# Computational notebook: a minibinder on a chlamydial phosphoribosyltransferase-domain protein

The surface to be covered combines an exposed strand, E190 to V196, with a helix carrying R28, A31, L32 and H35. W181 and Q185 lie on a second helix, and an N-terminal loop region from I3 to N17 adds hydrophobic and basic residues. It is a mixed surface: greasy patches, open strand backbone and scattered charge.

The target is a phosphoribosyltransferase domain-containing protein from Chlamydiota. The binder is an 89-residue minibinder. All structures and binding effects here are computed, not measured.

Target sequence: MKIFNKVGLKTQRVFVNTFRDRKDAGERLSALLVHYKKDKSALVLGLARGGAIVAHEIAKALLLPLNVIVPRKLGAPNNPELAIGAVAEDGETWLNDELIAIIGVSPPFIQEEIERQKKIIERRLQLYRKGAGLGDLKGKTVILVDDGIATGATMLVEIQHFRKMGSRIVVAAPVAAREPWLEIQKLADEAICLDVEETFYGISAFYESFSQVEDEEILSILQRH

Starting binder: MEKRHNVTIDPFAENEIQVEIERSNEEIVAGVIKLFRENGFSLLSADKPTEDGKPIATLRFKSNYSDEQIKKFLEDEDFQKELLDALNR

Structure prediction before any mutation:
Amino acid sequence: MKIFNKVGLKTQRVFVNTFRDRKDAGERLSALLVHYKKDKSALVLGLARGGAIVAHEIAKALLLPLNVIVPRKLGAPNNPELAIGAVAEDGETWLNDELIAIIGVSPPFIQEEIERQKKIIERRLQLYRKGAGLGDLKGKTVILVDDGIATGATMLVEIQHFRKMGSRIVVAAPVAAREPWLEIQKLADEAICLDVEETFYGISAFYESFSQVEDEEILSILQRH
Amino acid sequence: MEKRHNVTIDPFAENEIQVEIERSNEEIVAGVIKLFRENGFSLLSADKPTEDGKPIATLRFKSNYSDEQIKKFLEDEDFQKELLDALNR
Repeated sequence: MKIFNKVGLKTQRVFVNTFRDRKDAGERLSALLVHYKKDKSALVLGLARGGAIVAHEIAKALLLPLNVIVPRKLGAPNNPELAIGAVAEDGETWLNDELIAIIGVSPPFIQEEIERQKKIIERRLQLYRKGAGLGDLKGKTVILVDDGIATGATMLVEIQHFRKMGSRIVVAAPVAAREPWLEIQKLADEAICLDVEETFYGISAFYESFSQVEDEEILSILQRH
Repeated sequence: MEKRHNVTIDPFAENEIQVEIERSNEEIVAGVIKLFRENGFSLLSADKPTEDGKPIATLRFKSNYSDEQIKKFLEDEDFQKELLDALNR
């Protein structure tokens, strides 16, 4: 039922959605999350690596704890840049069954790829967290943050991971492709995004500065927070 | 005088409403989220799709209110004043 008459939809300039950098995106995104400020049951989790920069700004603004998680895409045969799924640090797996069927990816390949990525996750967790877990997150709110959502694979697997742990799940990203965003909205308890695009040319297109994030920057953020 | 912002509030699914805000910014969206949460609604999502030059902030909320209770709430004069104040940030 409508309460207010719509005068009309006015076209706005789309380019005003460009972020200067990940810090700018995190600052702007944090404004929509102020209801979590100082929430003792909430934890901000940045998806390594770029998501950690955005997550750091959010955690700073909201006075919340910060940590980093390391989901990994599962690459297609002969095209490792094409994600057929993702795996989380606890072994939780998300698979794009439609794409797997279209390409004809074999179950043995998928299993080998899962094991390959799990080894990388273990090395990254040693580096970032010295192998430490995240503690008991049952009943806690996890605010899952990335710098953008293109295929959604790594975010979807983390939603599965923390749902299994019994957490309340908030997803926040500055920019997202519409199709995975619609799925994320169904699965998260709260989903916040500043810029959802039907035609998606890649995450970097929404940033004036989008340099590759190195491990040292992640370590510095975790030490300073 | 033309309003700077157009707001549409519709039922979306059972126990859910959708609020659309034309010509929003982050401060306006945050204020609207706060207003609805203070009145017993839970935020489900907030996004701003920009396809086809239609930058409408879309908020979805859940509540335990019936449709009639939601109608009475949205017609309340004090709520409408607070909503207009949030939109004119």

The starting binder is the first baseline. The model does not place it reliably on the target, so its contacts cannot be read. A mutation enters the baseline only when the variant is predicted to improve on it.

## S45->D with I56->A

Both positions are on binder strands: S45 on strand 3, I56 on strand 4. One mutation swaps a small polar side chain for a negative charge; the other trims a bulky hydrophobic one to a methyl. What S45 and I56 touch beforehand is unknown.

Together, S45->D and I56->A are predicted to weaken binding. The baseline stays as it was. The variant has no reliable placement either, so the contacts do not explain the drop, and the two mutations cannot be separated.

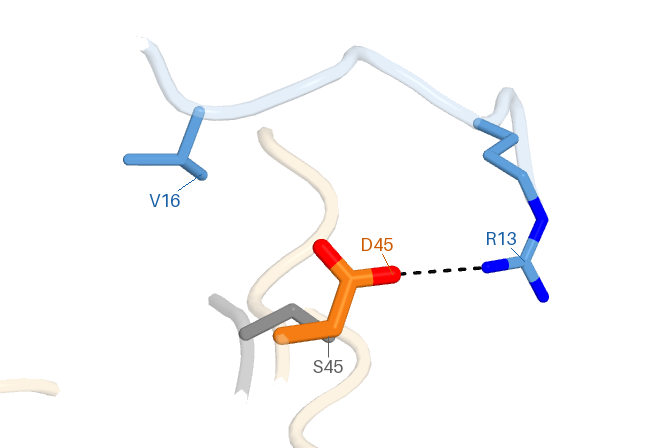
Close-up of S45->D, with the old side chain gray, the new one orange and the target's R13 and V16 blue, the old binder laid onto the new pose. Only one of the repeated predictions is pictured each time, with dashes for its possible hydrogen bonds; the text follows the consensus of the predictions, so the two can differ.

## D47->E

D47 sits on strand 3, two residues after S45. Glutamate keeps the negative charge and adds length. The contacts of D47 in this baseline are still unresolved.

Per the model, D47->E probably lowers affinity for the target, and the baseline is kept. E47 has no dependable contacts to inspect. Since charge is unchanged, the extra length is a possible cause, but no more than that.

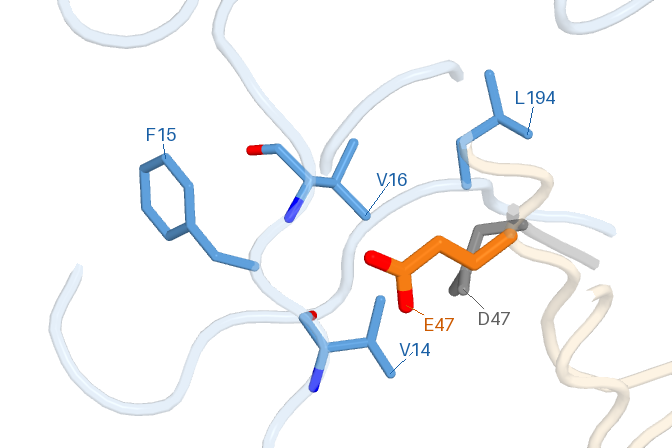
Close-up of D47->E with the target's V14, F15, V16 and L194, the old binder laid onto the new pose.

## P55->I

P55 opens strand 4 of the binder. Isoleucine is larger and also hydrophobic. No trustworthy contact is available for the proline.

Probably, P55->I leaves the binder binding the target less tightly, so P55 remains. The new side chain cannot be placed with confidence, and the contacts offer no reason for the loss.

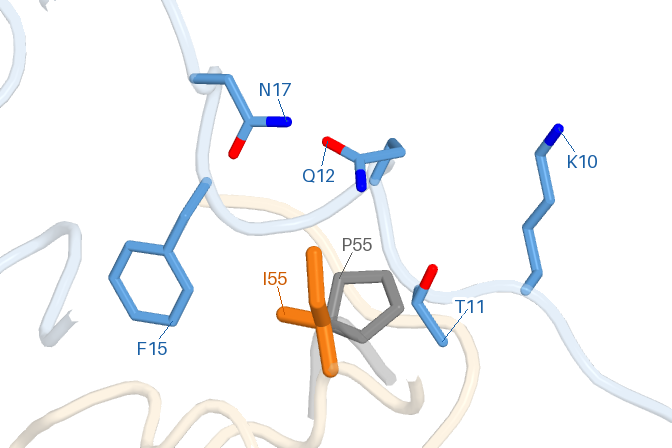
Close-up of P55->I with the target's K10, T11, Q12, F15 and N17.

## A30->T with K48->F

A30 is on helix 1 and K48 on strand 3. The first mutation adds a little bulk and a hydroxyl; the second replaces a positive charge with an aromatic ring. Neither original residue has a readable contact.

With A30->T and K48->F, the binder may well bind the target less avidly, and neither mutation is carried forward. The placement remains uncertain. This variant alone cannot say which change is responsible.

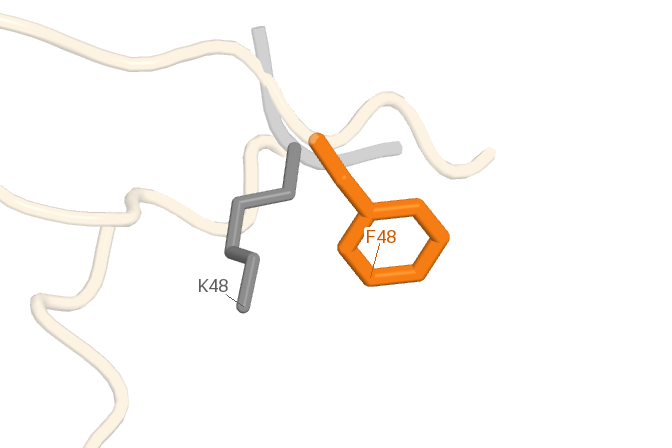
Close-up of K48->F, the old binder laid onto the new pose, with no target residue close enough to be drawn.

## K48->F

Here the strand 3 mutation is made alone, with A30 left in place. The contacts of K48 remain unknown.

Introduced into the baseline, K48->F produces a large predicted gain in binding to the target, and it becomes part of the new baseline. The complex now has a confident placement. The side chain of F48 rests against the target's L194, while its backbone hydrogen-bonds with the backbone of C193 and V196. An aromatic ring probably suits hydrophobic L194 better than a charged lysine would. Set beside the previous variant, this result suggests that A30->T cancels the benefit, though the contacts do not show how.

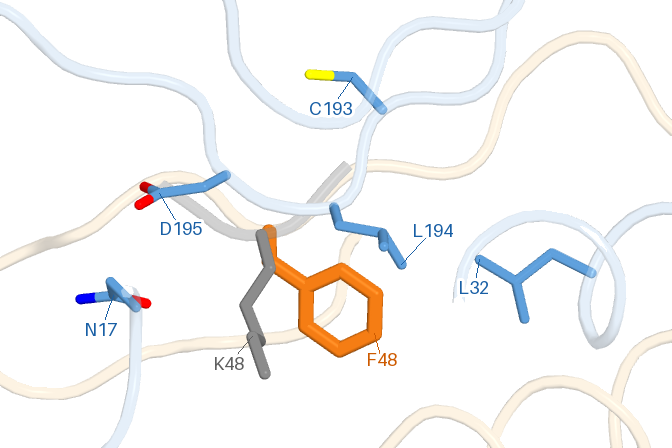
Close-up of K48->F with the target's N17, L32, C193, L194 and D195.

## K3->R with D47->E

K3, in the binder's N-terminal loop, has no lasting contact with the target. D47 is now well resolved: it hydrogen-bonds to the target's W181 and Q185 and lies against W181, C193 and V196. The arginine preserves positive charge, and the glutamate again lengthens an acid.

The pair K3->R and D47->E is predicted to weaken binding severely, so both original residues stay. The confident placement disappears, and with it any readable contacts for R3 or E47. Disturbing the well-connected D47 may contribute, but K3->R is not ruled out.

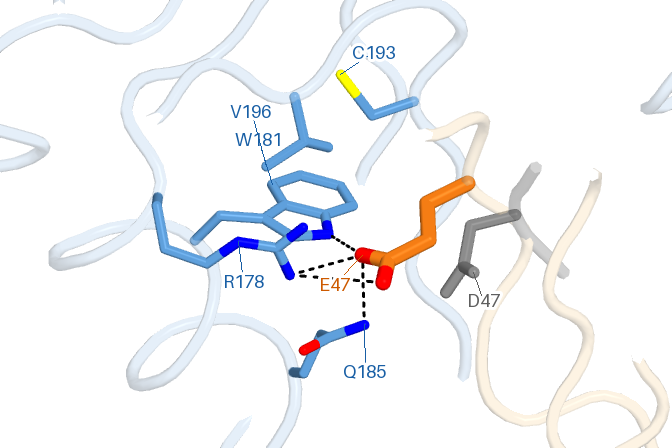
Close-up of D47->E with the target's R178, W181, Q185, C193 and V196.

## V7->I with P49->T

V7 is on strand 1 and makes no lasting target contact. P49, on strand 3 beside F48, lightly meets the target's R178 and V196. The mutations add a carbon at position 7 and replace a rigid ring with a small polar side chain at position 49.

Per the model, V7->I with P49->T probably boosts affinity for the target by a large margin, and both join the baseline. T49 now sits firmly against V196, while I7 still has no steady partner. The binder settles slightly differently, and A46 gives up its contact with I192. The two mutations were made together, so the source of the gain stays open.

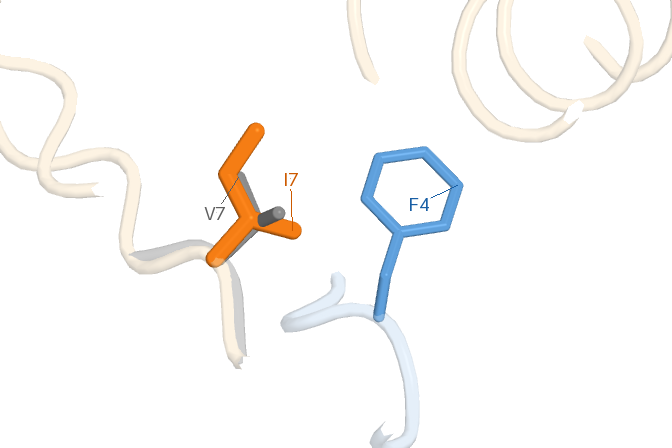
Close-up of V7->I with the target's F4, the old binder laid onto the new pose.

## R4->S

R4 lies in the N-terminal loop and only grazes the target's L9. Serine removes both its length and its positive charge.

Probably, R4->S leaves the binder binding the target about as tightly, and the baseline keeps R4. S4 has no lasting contact, and the binder's placement moves somewhat. Little was at stake in the original contact, which fits the flat result.

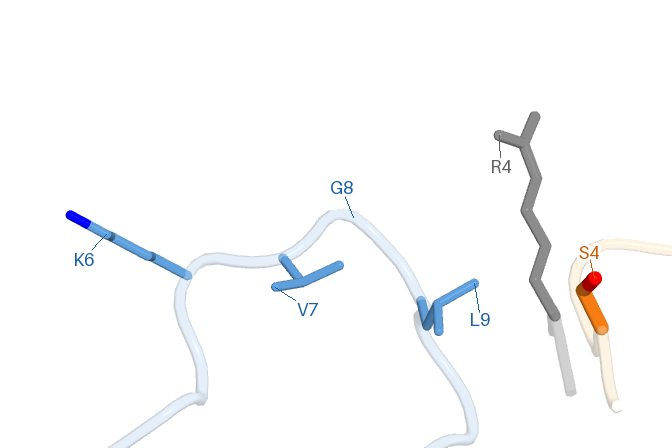
Close-up of R4->S with the target's K6, V7, G8 and L9.

## E27->F

E27, on helix 1, has no steady target contact. Phenylalanine exchanges its negative charge for a large aromatic surface.

With E27->F, the binder may well bind the target much as before, so E27 stays. F27 makes only a light contact with A31. Nearby, E26 leaves L194 and leans on A31 instead, while L43 loses its contact with I192. The small gain at A31 may be offset by these losses.

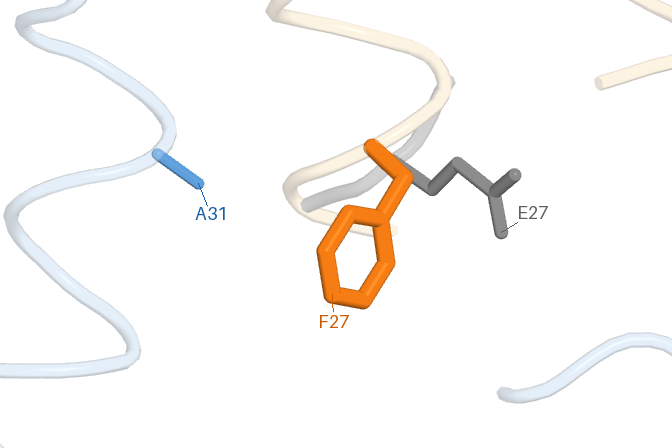
Close-up of E27->F with the target's A31.

## D47->E with T50->R

D47 still hydrogen-bonds to W181 and Q185 and lies against W181, C193 and V196. T50, also on strand 3, lightly meets the target's N17. The variant lengthens the acid and adds a positive charge three residues along.

Introduced into the baseline, D47->E with T50->R produces no clear net change in predicted binding, and neither is adopted. E47 keeps the hydrogen bonds to W181 and Q185 and the contact with V196, and adds a salt bridge to R178. R50 forms salt bridges with D195 and E197. Opposite charges explain these new pairings, but they bring no predicted advantage overall.

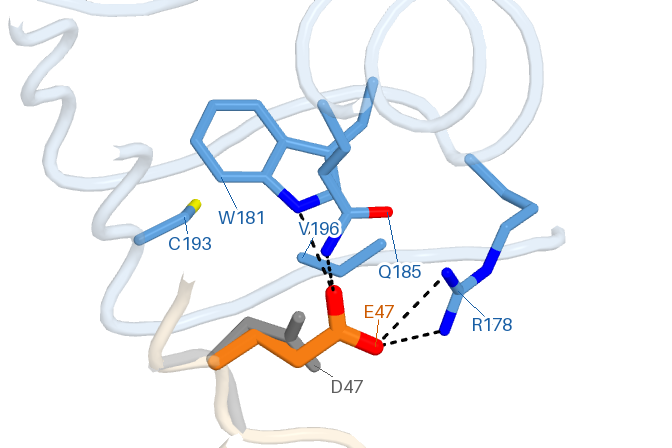
Close-up of D47->E with the target's R178, W181, Q185, C193 and V196.

## I33->V

I33 is on helix 1, in light contact with the target's L32 and H35. Valine is one carbon smaller and still hydrophobic.

I33->V is predicted to have almost no effect on binding, and I33 is retained. V33 keeps a light touch on H35 but not on L32, and L43 moves off I192. The change in size is small, which probably accounts for the small effect.

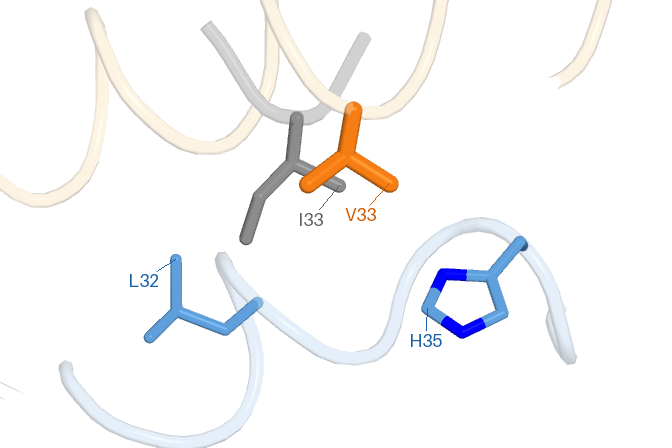
Close-up of I33->V with the target's L32 and H35.

## R60->H

R60, on strand 4, brushes the target's Q185. Histidine is shorter and usually less charged.

Per the model, R60->H probably does not alter affinity for the target appreciably, so the baseline is unchanged. H60 makes no lasting contact, while I9 elsewhere on the binder gains one with I3. The lost contact was slight, so its removal probably costs little.

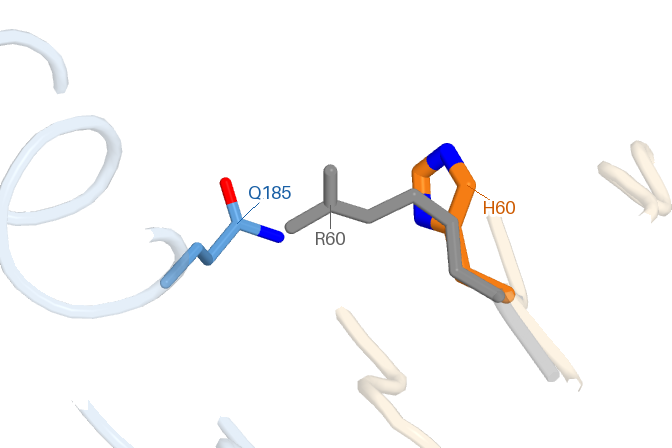
Close-up of R60->H with the target's Q185.

## L74->V

L74, on helix 2, lightly meets the target's F4. Valine shortens this hydrophobic side chain.

Probably, L74->V leaves the binder binding the target about as tightly, and L74 stays. V74 touches I3 lightly instead of F4, and L43 again loses I192. One weak hydrophobic contact replaces another, consistent with a level result.

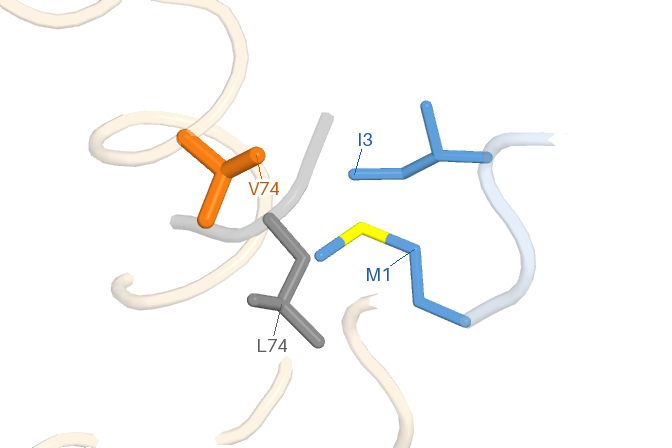
Close-up of L74->V with the target's M1 and I3.

## V29->L with L43->M

V29, on helix 1, rests against the target's L32. L43, on strand 3, covers E190 and I192. Both replacements stay hydrophobic, but leucine is larger than valine, and methionine is more flexible than leucine.

With V29->L and L43->M, the binder may well bind the target far less avidly; both mutations are dropped. No reliable placement survives, so the new contacts cannot be read. Losing L43's contact with I192 is unlikely to be the whole cause, since other variants lose it at little predicted cost. The two changes remain unseparated.

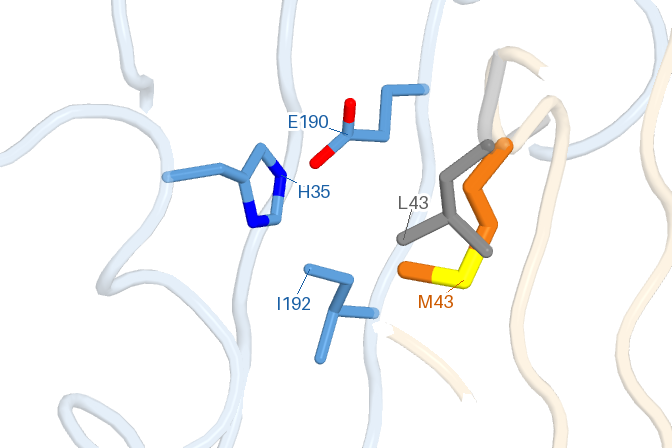
Close-up of L43->M with the target's H35, E190 and I192, the variant laid onto the earlier design's pose.

## R4->Y with T49->S

R4 again only grazes L9, while T49 rests against V196. Tyrosine brings an aromatic ring to the loop; serine removes a methyl from position 49.

Introduced into the baseline, R4->Y with T49->S produces no clear net change in predicted binding, and neither is kept. Y4 finds no steady partner, S49 meets V196 only lightly, and L43 loses I192. The weaker contacts apparently matter little to the overall prediction.

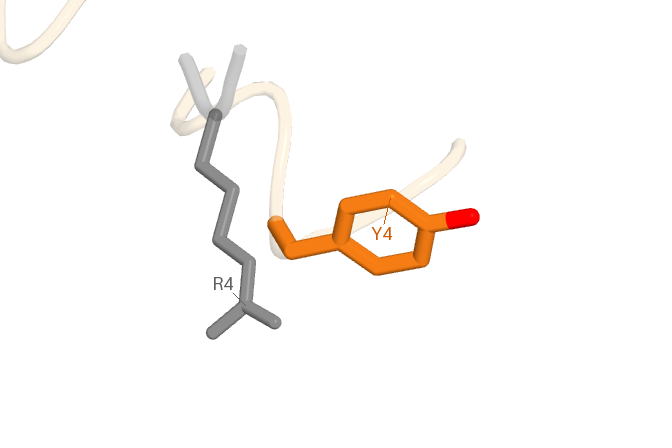
Close-up of R4->Y, the old binder laid onto the new pose, with no target residue close enough to be drawn.

## The best design

The best design carries K48->F, V7->I and P49->T, and is predicted to bind far better than the starting binder.

Final binder: MEKRHNITIDPFAENEIQVEIERSNEEIVAGVIKLFRENGFSLLSADFTTEDGKPIATLRFKSNYSDEQIKKFLEDEDFQKELLDALNR

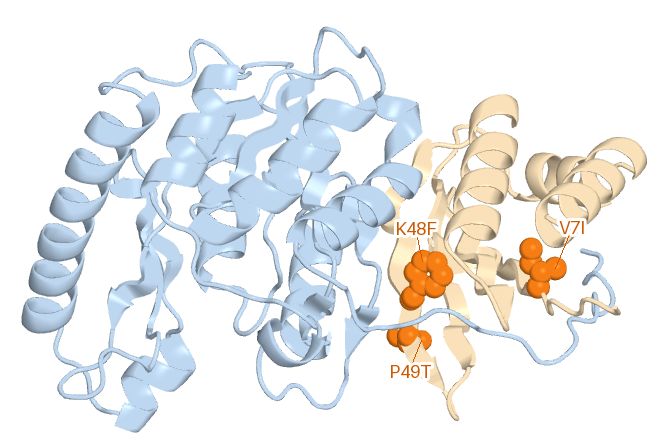
The whole final complex, target pale blue and binder pale orange, with the side chains that differ from the start as orange spheres.

## What this target wants from a binder

The predictions favor a binder strand running along the target's edge strand. In the final model, L44, A46 and F48 make backbone hydrogen bonds there, across A191, C193 and V196. Position 48 has the clearest lesson: an aromatic side chain facing L194 is favored over lysine, provided A30 is left alone.

Position 47 favors a short acid that reaches W181 and Q185. Glutamate is predicted to be worse alone and much worse alongside K3->R, but roughly neutral with T50->R in a later baseline. Its penalty therefore depends on context. S45 also reaches Q185, and keeping it small and uncharged is a cautious choice, since S45->D was tried only with I56->A.

Around this strand, the predictions favor modest hydrophobic side chains: V29 against L32, and L43 over E190 and I192. Changing both together is best avoided. P55, beside F15, is better left as proline. Threonine at 49 belongs to a favorable pair with I7, and serine there looks tolerable.

Positions 4, 27, 33, 60 and 74 appear forgiving of the changes tried. Adding charge or aromatic surface is not enough by itself: new salt bridges at 47 and 50, or a ring at 27, bring no clear predicted gain. What the predictions reward most is a side chain that suits its neighbors while preserving the strand pairing.